# Tuning an antibody against a manganese transport regulator

The starting design was an antibody Fv that sat against loops of its target, the manganese transport regulator of Ruminiclostridium cellobioparum.

Target sequence: MSCLIDKKLNAASEDYLKAVYHFSQKSEFVRSADIAAFLGVTKPSVHHAMEVLQEAGLVIKPLYGEISLTEEGHRFAEVVVCKHNLLKKLLISLQVDEETAEQDACRMEHIVSDETLSHLLYHFRGGQC

Starting design: VH: EVQLVESGGGLVQPGGSLRLSCAASGFTFSDYPMHWVRQATGKGLEWVSGIFDDGRIAYPDSVKGRFTISRENAKNSLYLQMNSLRAGDTAVYYCARVNDTPDDGIDAMDVWGQGTTVTVSS VL: DIQMTQSPSTLSASVGDRVTITCRASQSVEKYLAWYQQKPGKAPKLLIYKASNLLSGVPSRFSGSGSGTEFTLTISSLQPDDFATYYCKQWLSLVTFGQGTKVEIK

The two are predicted to dock like this:
């Protein structure tokens, strides 16, 4: 399994995709209101972000109502979550406390290049999602 | 009771205008997307317009530029302004609520009014 | 625009018959499809949402299936109350209804 991805999204879009993925764990369909509450943003902002993700092929955004992940969206979200978990696991192994490791991993996951991550995976060896 | 009641239909000449109204009751009107759907005698259903919970408005090409949907949440009312009417606009016009409540995940038109008839004829 | 084509256009059946109505989309609508029932002089009534979910209060003899471009509404044992016209509707891209299927008494 690889956490490496061959597509790039900006950090905001990745955070929206993670939110869709989070709610999709319990239901095939995801409400924009739940995403808005989870991220602390407005419903119009969520609708705009879902249009961006739809154009990228990662979500299905109907004219109205609940959203769903595409197959590619599910795969991409898993990669982003895998990056987060690997970075957090690395930080914990360096004796960073869990709360700090969580916060730092959240920030790092958006800026760490695929090249850097692949080297971290190689040297860390225990990376799994 | 959840109810939608349309009004404002009537006979109008080609090129004329009408404004339809839909009075809502029994639910928090501002929380729901609202649509207009029409049906000519002996024909199928045709979507005419929608106004959504995020403020977006949409129309099919058949009415775009001629029809305007709007809502007045303080009055629990939905409107359809119809201009440049044609014979092909003759139909019963329904308003419909889309149920997008978090609990149900229905995302479909679950409540309809009884309809108001628009006839476009010389 | 996504075109929705129903078949058959008219169906004659007897009480107790199993009835199947098909809806085909010109391009994938995923599961963003609903089924409506309409009786003469009345507004449509929602039966099935998101392709296969039965609305509360709708008899269990109704079921929906399909995704993508092919969808089916099934009435397992037709009742007198079921003689009506049925419409599918997609809302993935704009909103379009099928042309309708009239279920008549044989």
């Amino acid at each position: 399994m690889s956490c490496l991805i061959d597509k790039k999204l900006n950090a905001a879009s990745e955070d929206y995709l993670k939110a869709v993925y989070h709610f999709s764990q319990k239901s095939e369909f995801v409400r924009s209101a739940d995403i808005a509450a989870f991220l602390g943003v407005t419903k119009p902002s969520v609708h705009h972000a879902m249009e961006v993700l739809q154009e990228a092929g990662l979500v299905i955004k109907p004219l109205y109502g609940e959203i769903s992940l595409t197959e590619e969206g599910h795969r991409f979200a898993e990669v982003v979550v895998c990056k987060h978990n690997l970075l957090k696991k690395l930080l914990i192994s360096l004796q960073v406390d869990e709360e700090t490791a969580e916060q730092d991993a959240c920030r790092m996951e958006h800026i760490v290049s695929d090249e850097t991550l692949s080297h971290l995976l190689y040297h860390f060896r225990g990376g799994q999602c | 009771e959840v109810q939608l009641v349309e009004s404002g239909g009537g006979l109008v000449q080609p090129g004329g205008s009408l404004r339809l109204s839909c009075a809502a009751s029994g639910f928090t009107f501002s929380d729901y997307p609202m649509h207009w759907v029409r049906q000519a005698t002996g024909k199928g259903l045709e979507w005419v317009s929608g106004i959504f919970d995020d403020g977006r408005i949409a129309y099919p090409d058949s009415v775009k530029g001629r029809f305007t949907i709007s809502r007045e949440n303080a009055k629990n009312s939905l409107y359809l302004q119809m201009n440049s009417l044609r014979a092909g606009d003759t139909a019963v016009y329904y308003c419909a609520r889309v149920n997008d409540t978090p609990d149900d995940g229905i995302d479909a038109m679950d409540v309809w009014g009884q309809g108001t008839t628009v006839t476009v004829s010389s | 625009d996504i075109q929705m084509t129903q078949s058959p256009s008219t169906l004659s059946a007897s009480v107790g018959d199993r009835v199947t109505i098909t809806c085909r989309a010109s391009q994938s609508v995923e599961k963003y499809l609903a089924w409506y029932q309409q009786k003469p002089g009345k507004a449509p009534k929602l039966l099935i949402y998101k392709a296969s979910n039965l609305l509360s209060g709708v008899p269990s003899r109704f079921s929906g299936s399909g995704s993508g471009t092919e969808f089916t509404l099934t009435i397992s044992s037709l009742q007198p109350d079921d003689f009506a016209t049925y419409y599918c509707k997609q809302w993935l891209s704009l909103v379009t209804f099928g042309q309708g299927t009239k279920v008549e008494i044989k």

Residues are numbered sequentially along each chain, not by an antibody scheme. Every structure and binding effect here was computed, not measured.

Heavy-chain H35, F52 and V98 and light-chain K89 and W91 surrounded target Y64. Light-chain Y32 lay across target F29, I60 and P62. Salt bridges joined light-chain K31 and K50 to target E28 and E66, and heavy-chain D53 and D107 to target K43 and R31. Each step changed the template, meaning the best design so far.

## 1. Heavy-chain R56Q

Carrying R56Q, the binder was predicted to bind worse than the template. This CDR-H2 arginine had hydrogen-bonded to the backbone of target L63, despite sitting near positively charged target K61. Glutamine removed that like-charge pairing but could not be placed reliably, so arginine's reach may have outweighed any repulsion.

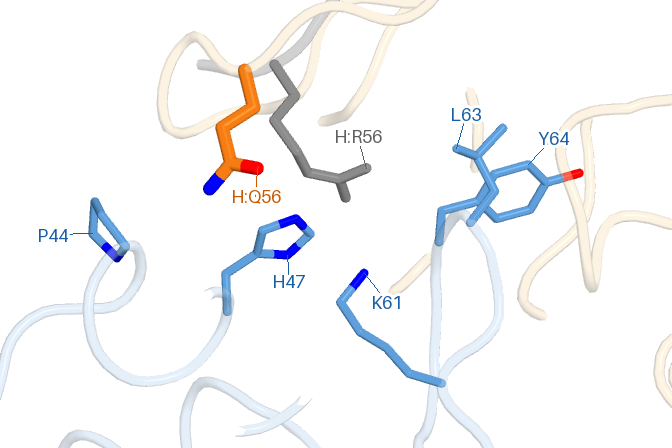
Heavy-chain R56Q, with the old side chain gray, the new one orange, and target residues including H47, K61 and L63 blue. Throughout, dashed lines are the polar contacts of just the one model drawn; the text counts only contacts that most of the models share.

## 2. Light-chain E30H

The modelled interaction between the target and the E30H variant benefited, making it the new template. Both side chains rested against target I60 from CDR-L1, while heavy-chain D107 lost its packing against target E66. A largely neutral ring may suit the greasy isoleucine better than a carboxylate does.

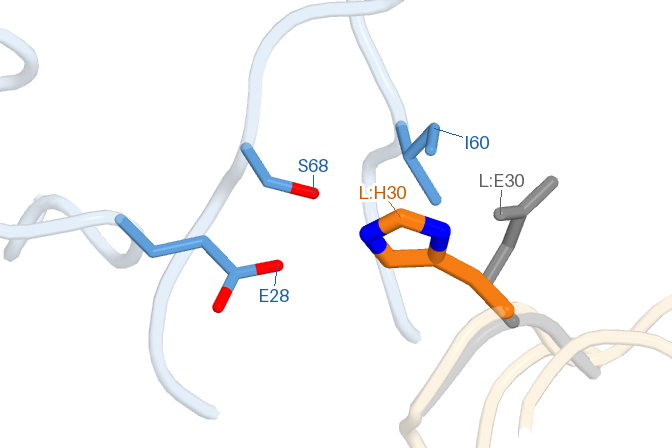
Light-chain E30H beside target E28, I60 and S68.

## 3. Heavy-chain D53Y + light-chain K31N

What D53Y + K31N did to predicted binding was reduce it sharply. In the template, heavy-chain D53 only grazed target K43, while light-chain K31 formed a salt bridge with target E28. The variant had no dependable pose. Losing the bridge or adding a bulky ring could each have been responsible.

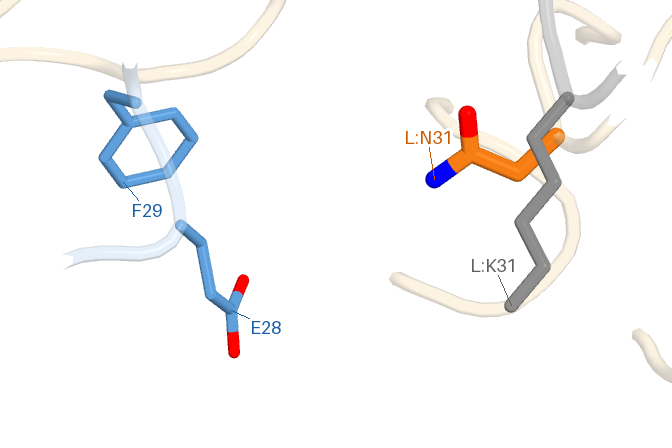
Light-chain K31N beside target E28 and F29.

## 4. Light-chain H30Q

With H30Q, the binder was expected to bind far worse than the template. Glutamine still touched target I60, but light-chain L92 lost its backbone hydrogen bond to target L63. Target R31 gained bonds to heavy-chain T101 and D107, along with a like-charged neighbour in light-chain K50. The flexible amide may have let the interface shift unfavorably.

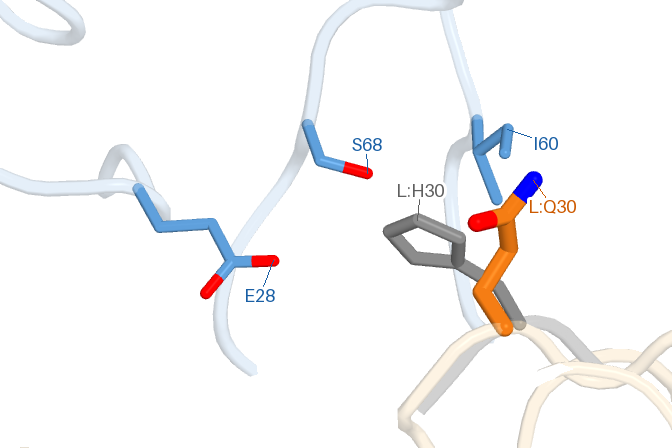
Light-chain H30Q with target E28, I60 and S68.

## 5. Light-chain H30N

The computed interaction with the H30N variant suffered. Asparagine also kept the contact with target I60, so the contacts offered no explanation. Histidine had now beaten an acid and both amides, suggesting that its ring mattered beyond simply removing a charge.

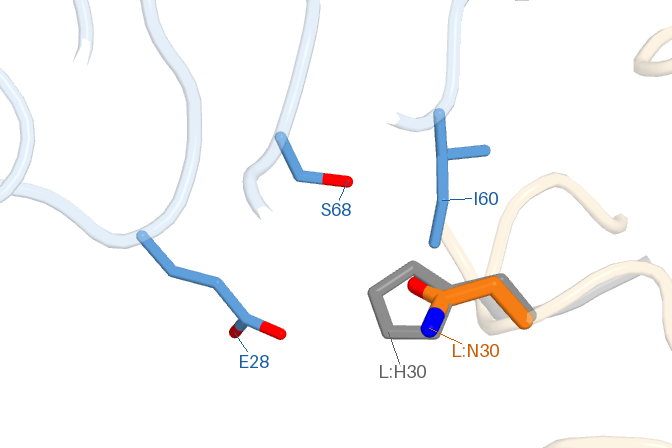
Light-chain H30N near target E28, I60 and S68.

## 6. Light-chain W91L

The effect of W91L was a large drop in predicted binding. The CDR-L3 tryptophan had pressed against target Y64 and hydrogen-bonded to the backbone of target L63 and Y64. The leucine variant could not be positioned confidently, plausibly because it lacked the indole's broad face and hydrogen-bond donor.

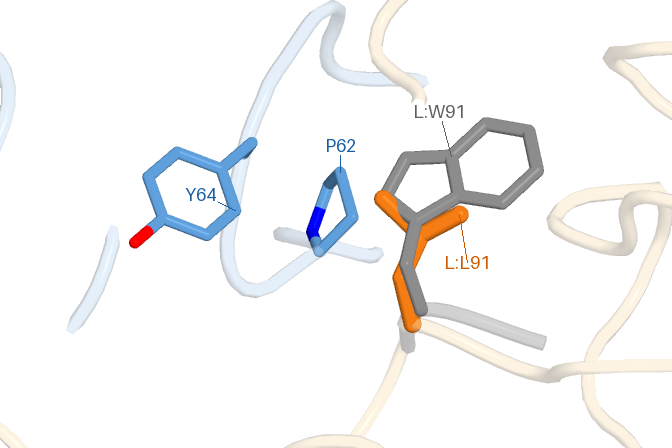
Light-chain W91L beside target P62 and Y64.

## 7. Heavy-chain V98Y

Carrying V98Y, the binder was modelled as binding far worse than the template. The compact CDR-H3 valine had nestled against target Y64, and no reliable arrangement emerged with tyrosine. There was probably no room for another ring.

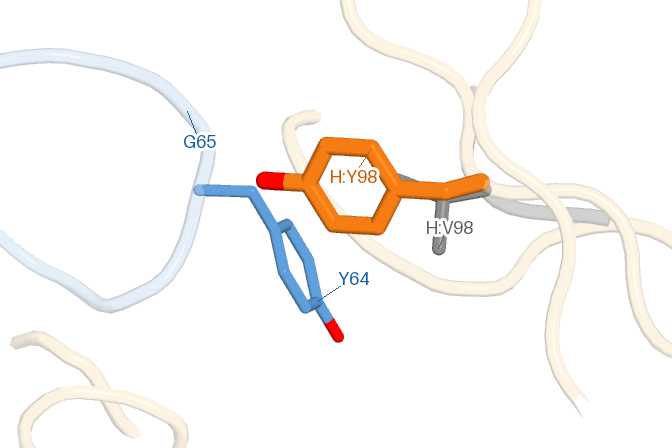
Heavy-chain V98Y beside target Y64 and G65.

## 8. Heavy-chain F52R

The predicted interaction with the F52R variant weakened. Phenylalanine in CDR-H2 had packed against target L63 and Y64, whereas arginine merely brushed them and target H47. Heavy-chain R56 and light-chain L92 also lost their hydrogen bonds to the target L63 backbone. A flexible, charged side chain seemed a poor match for this hydrophobic patch.

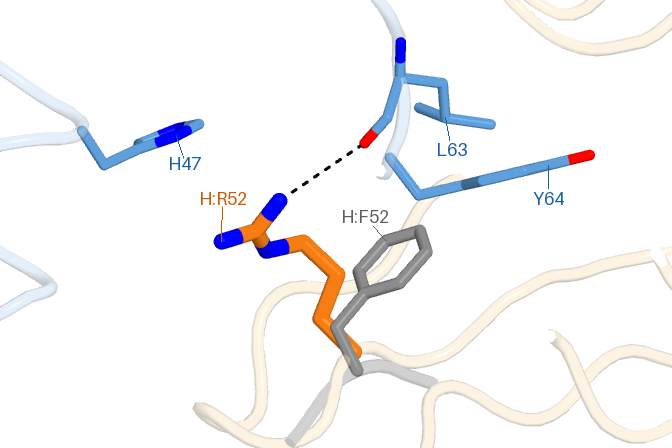
Heavy-chain F52R with target H47, L63 and Y64.

## 9. Heavy-chain A108S + light-chain Y32L

What A108S + Y32L did to computed binding was essentially nothing, and the template stayed. Heavy-chain position 108 skimmed target Y64 either way. Light-chain L32 still met target P62, but gave up tyrosine's packing against target F29 and I60 and its hydrogen bonds to target E66 and S68. The light-chain K31 salt bridge and light-chain L92 contacts went too. The contacts did not explain why such losses cost so little.

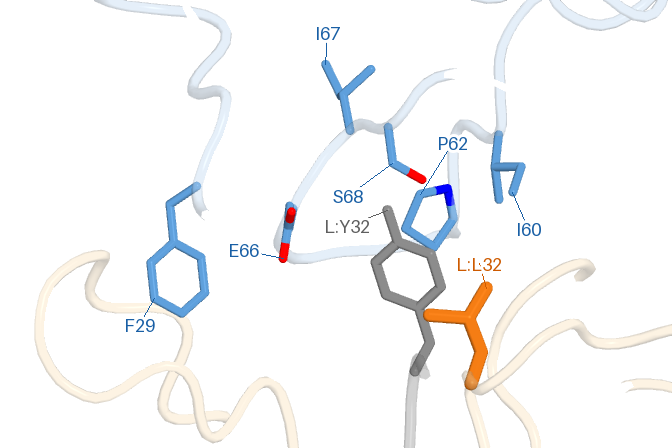
Light-chain Y32L among target F29, I60, P62, E66 and S68.

## 10. Heavy-chain P102S

With P102S, the binder was predicted to bind better, and the change was kept. The CDR-H3 proline had leaned on target R31. Serine made no lasting contact itself, but neighbouring heavy-chain D103 gained a salt bridge to that arginine. Removing the rigid proline may have freed the loop to present its aspartate.

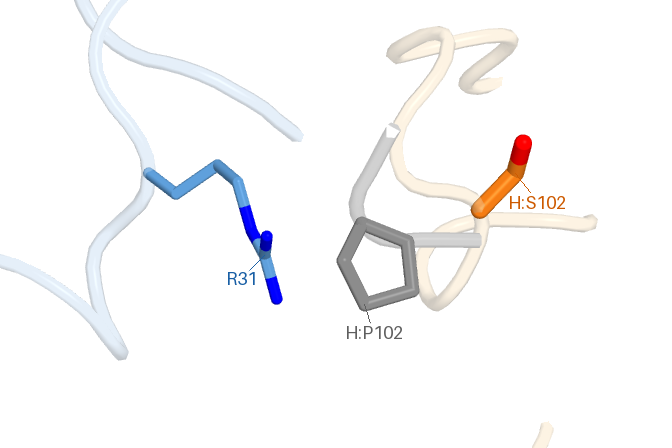
Heavy-chain P102S beside target R31.

## 11. Heavy-chain A58N + light-chain L92I

The modelled interaction with the A58N + L92I variant improved, and both changes entered the template. Heavy-chain position 58, in CDR-H2, remained at the fringe of target L63. Light-chain I92 kept packing against target P62, now joined by light-chain W91, while light-chain position 92 and heavy-chain R56 lost their hydrogen bonds to target L63. This step alone could not say which change helped.

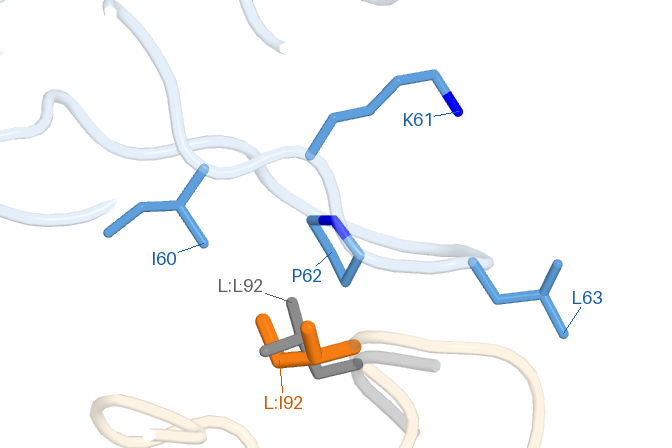
Light-chain L92I alongside target I60, K61, P62 and L63.

## 12. Heavy-chain D103E

D103E did essentially nothing to predicted binding and was not kept. The longer glutamate preserved the charge but lost the salt bridge to target R31 and found no stable partner. That bridge was therefore probably not the whole reason for the gain in step 10.

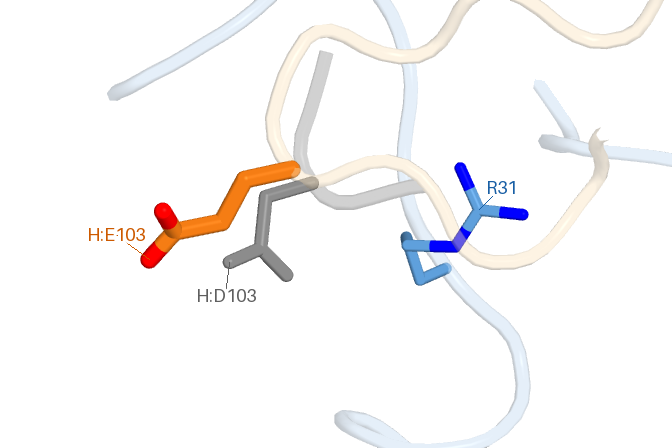
Heavy-chain D103E beside target R31.

## 13. Heavy-chain G105R + light-chain K50Y

Carrying G105R + K50Y, the binder was expected to bind far worse than the template. Heavy-chain G105 had hardly reached target E66, whereas arginine lay against target F29 and R31, bringing positive charges together. In CDR-L2, light-chain Y50 traded lysine's salt bridge to target E66 and contact with target F29 for packing and a backbone hydrogen bond at E66.

The heavy-chain D103 salt bridge also vanished, and light-chain W91 and I92 left target P62. Poorer charge matching from either change was a plausible cause.

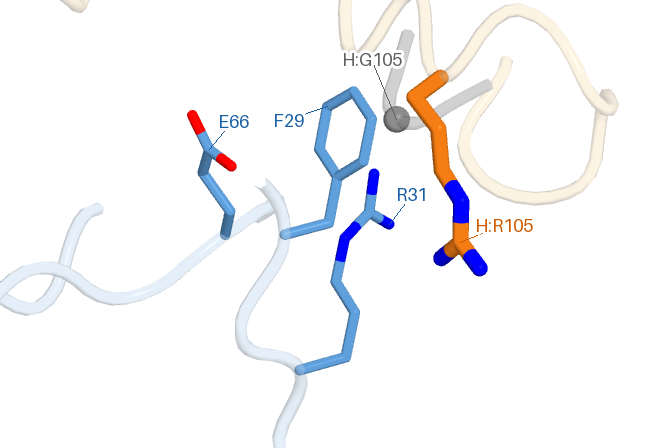
Heavy-chain G105R with target F29, R31 and E66.

## 14. Light-chain Y32R

The computed interaction with the Y32R variant suffered badly. Arginine kept most of this CDR-L1 tyrosine's contacts, losing target I60 and the backbone hydrogen bond to target S68. Leucine had shed more in step 9 without a net penalty, so placing a charge against target F29 and P62 was the likelier problem.

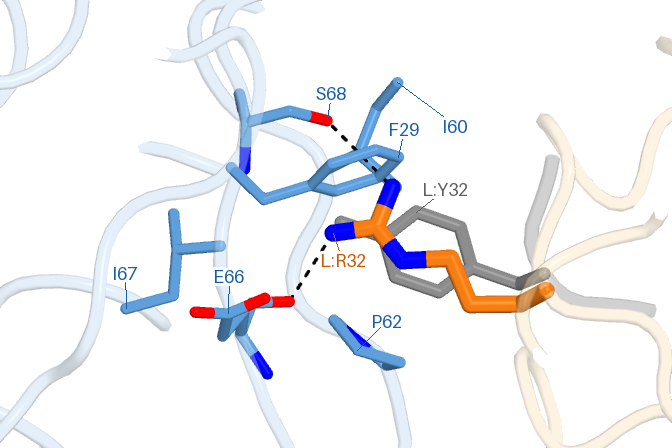
Light-chain Y32R among target F29, I60, P62, E66 and S68.

## 15. Heavy-chain F52Y

F52Y made essentially no difference to predicted binding, leaving the template in place. Tyrosine covered target L63 and Y64 as phenylalanine had. Set beside the arginine result, this suggested that the site favored an aromatic ring and tolerated a hydroxyl.

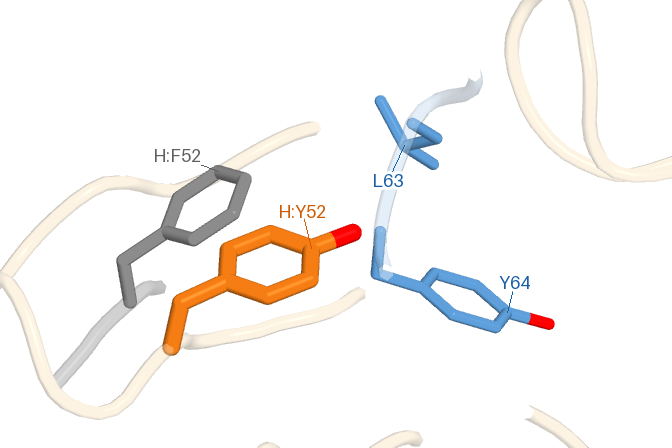
Heavy-chain F52Y beside target L63 and Y64.

## 16. Heavy-chain D107H + light-chain I92M

With D107H + I92M, the binder was modelled as binding far worse than the template. Heavy-chain H107 stayed against target G65 and removed a like charge near target E66, but lost aspartate's hydrogen bond to that residue's backbone. Light-chain M92 kept target P62, adding contact with target I60 and a backbone bond to target L63.

Elsewhere, target Y64 swapped its hydrogen bond from light-chain K89 to heavy-chain H35, and light-chain K31 lost its salt bridge while heavy-chain D53 gained one. The new contacts apparently did not repay the losses, though neither change could be blamed alone.

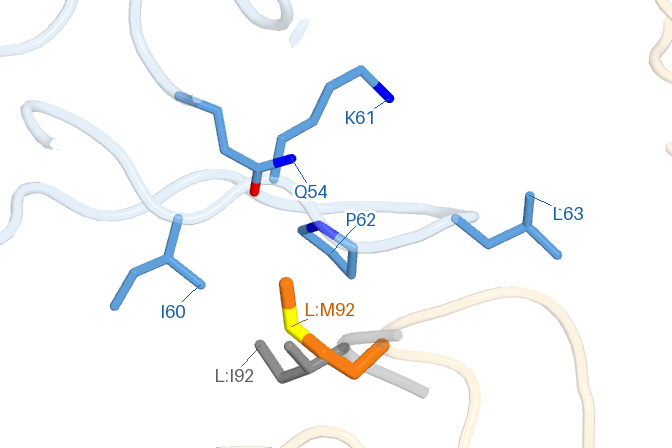
Light-chain I92M near target I60, P62 and L63.

## 17. Light-chain I92L

The predicted interaction with the I92L variant was about the same, so isoleucine stayed. Both isomers packed against target P62, although light-chain W91 lost its contact there. This reversal pointed to heavy-chain A58N as the likelier source of the gain in step 11, for reasons its marginal contact did not reveal.

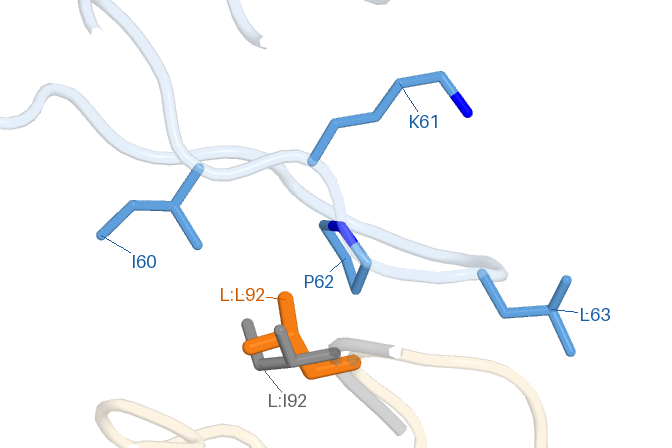
Light-chain I92L alongside target I60, K61, P62 and L63.

## The final design and what this target wants

The best design came from step 11 and carried heavy-chain A58N + P102S and light-chain E30H + L92I. It was predicted to bind far better than the start, with moderate confidence in the modelled interface.

Final design: VH: EVQLVESGGGLVQPGGSLRLSCAASGFTFSDYPMHWVRQATGKGLEWVSGIFDDGRINYPDSVKGRFTISRENAKNSLYLQMNSLRAGDTAVYYCARVNDTSDDGIDAMDVWGQGTTVTVSS VL: DIQMTQSPSTLSASVGDRVTITCRASQSVHKYLAWYQQKPGKAPKLLIYKASNLLSGVPSRFSGSGSGTEFTLTISSLQPDDFATYYCKQWISLVTFGQGTKVEIK

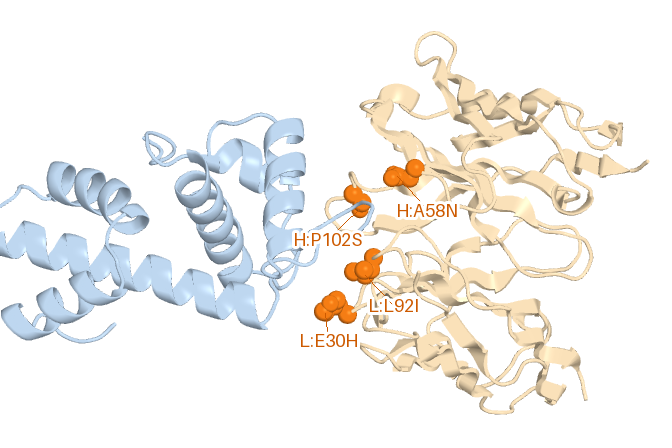
The final complex, with the target pale blue, the binder pale orange and side chains that differ from the start as orange spheres.

The predictions favor a snug, largely hydrophobic cradle for target P62, L63 and Y64: tryptophan at light-chain 91, an aromatic ring at heavy-chain 52, compact valine at heavy-chain 98, and leucine or isoleucine at light-chain 92. Around it, they favor light-chain H30 against target I60, a long arginine at heavy-chain 56 (which ended up against target H47), serine over proline at heavy-chain 102, and probably asparagine at heavy-chain 58.

More tentatively, since these were only changed in pairs, they favor keeping light-chain K31 and K50 opposite target E28 and E66, and heavy-chain D107 at the target E66 backbone. They argue against crowding target Y64, shrinking light-chain W91, or putting arginine at heavy-chain 52 or light-chain 32, and possibly against adding positive charge beside target R31.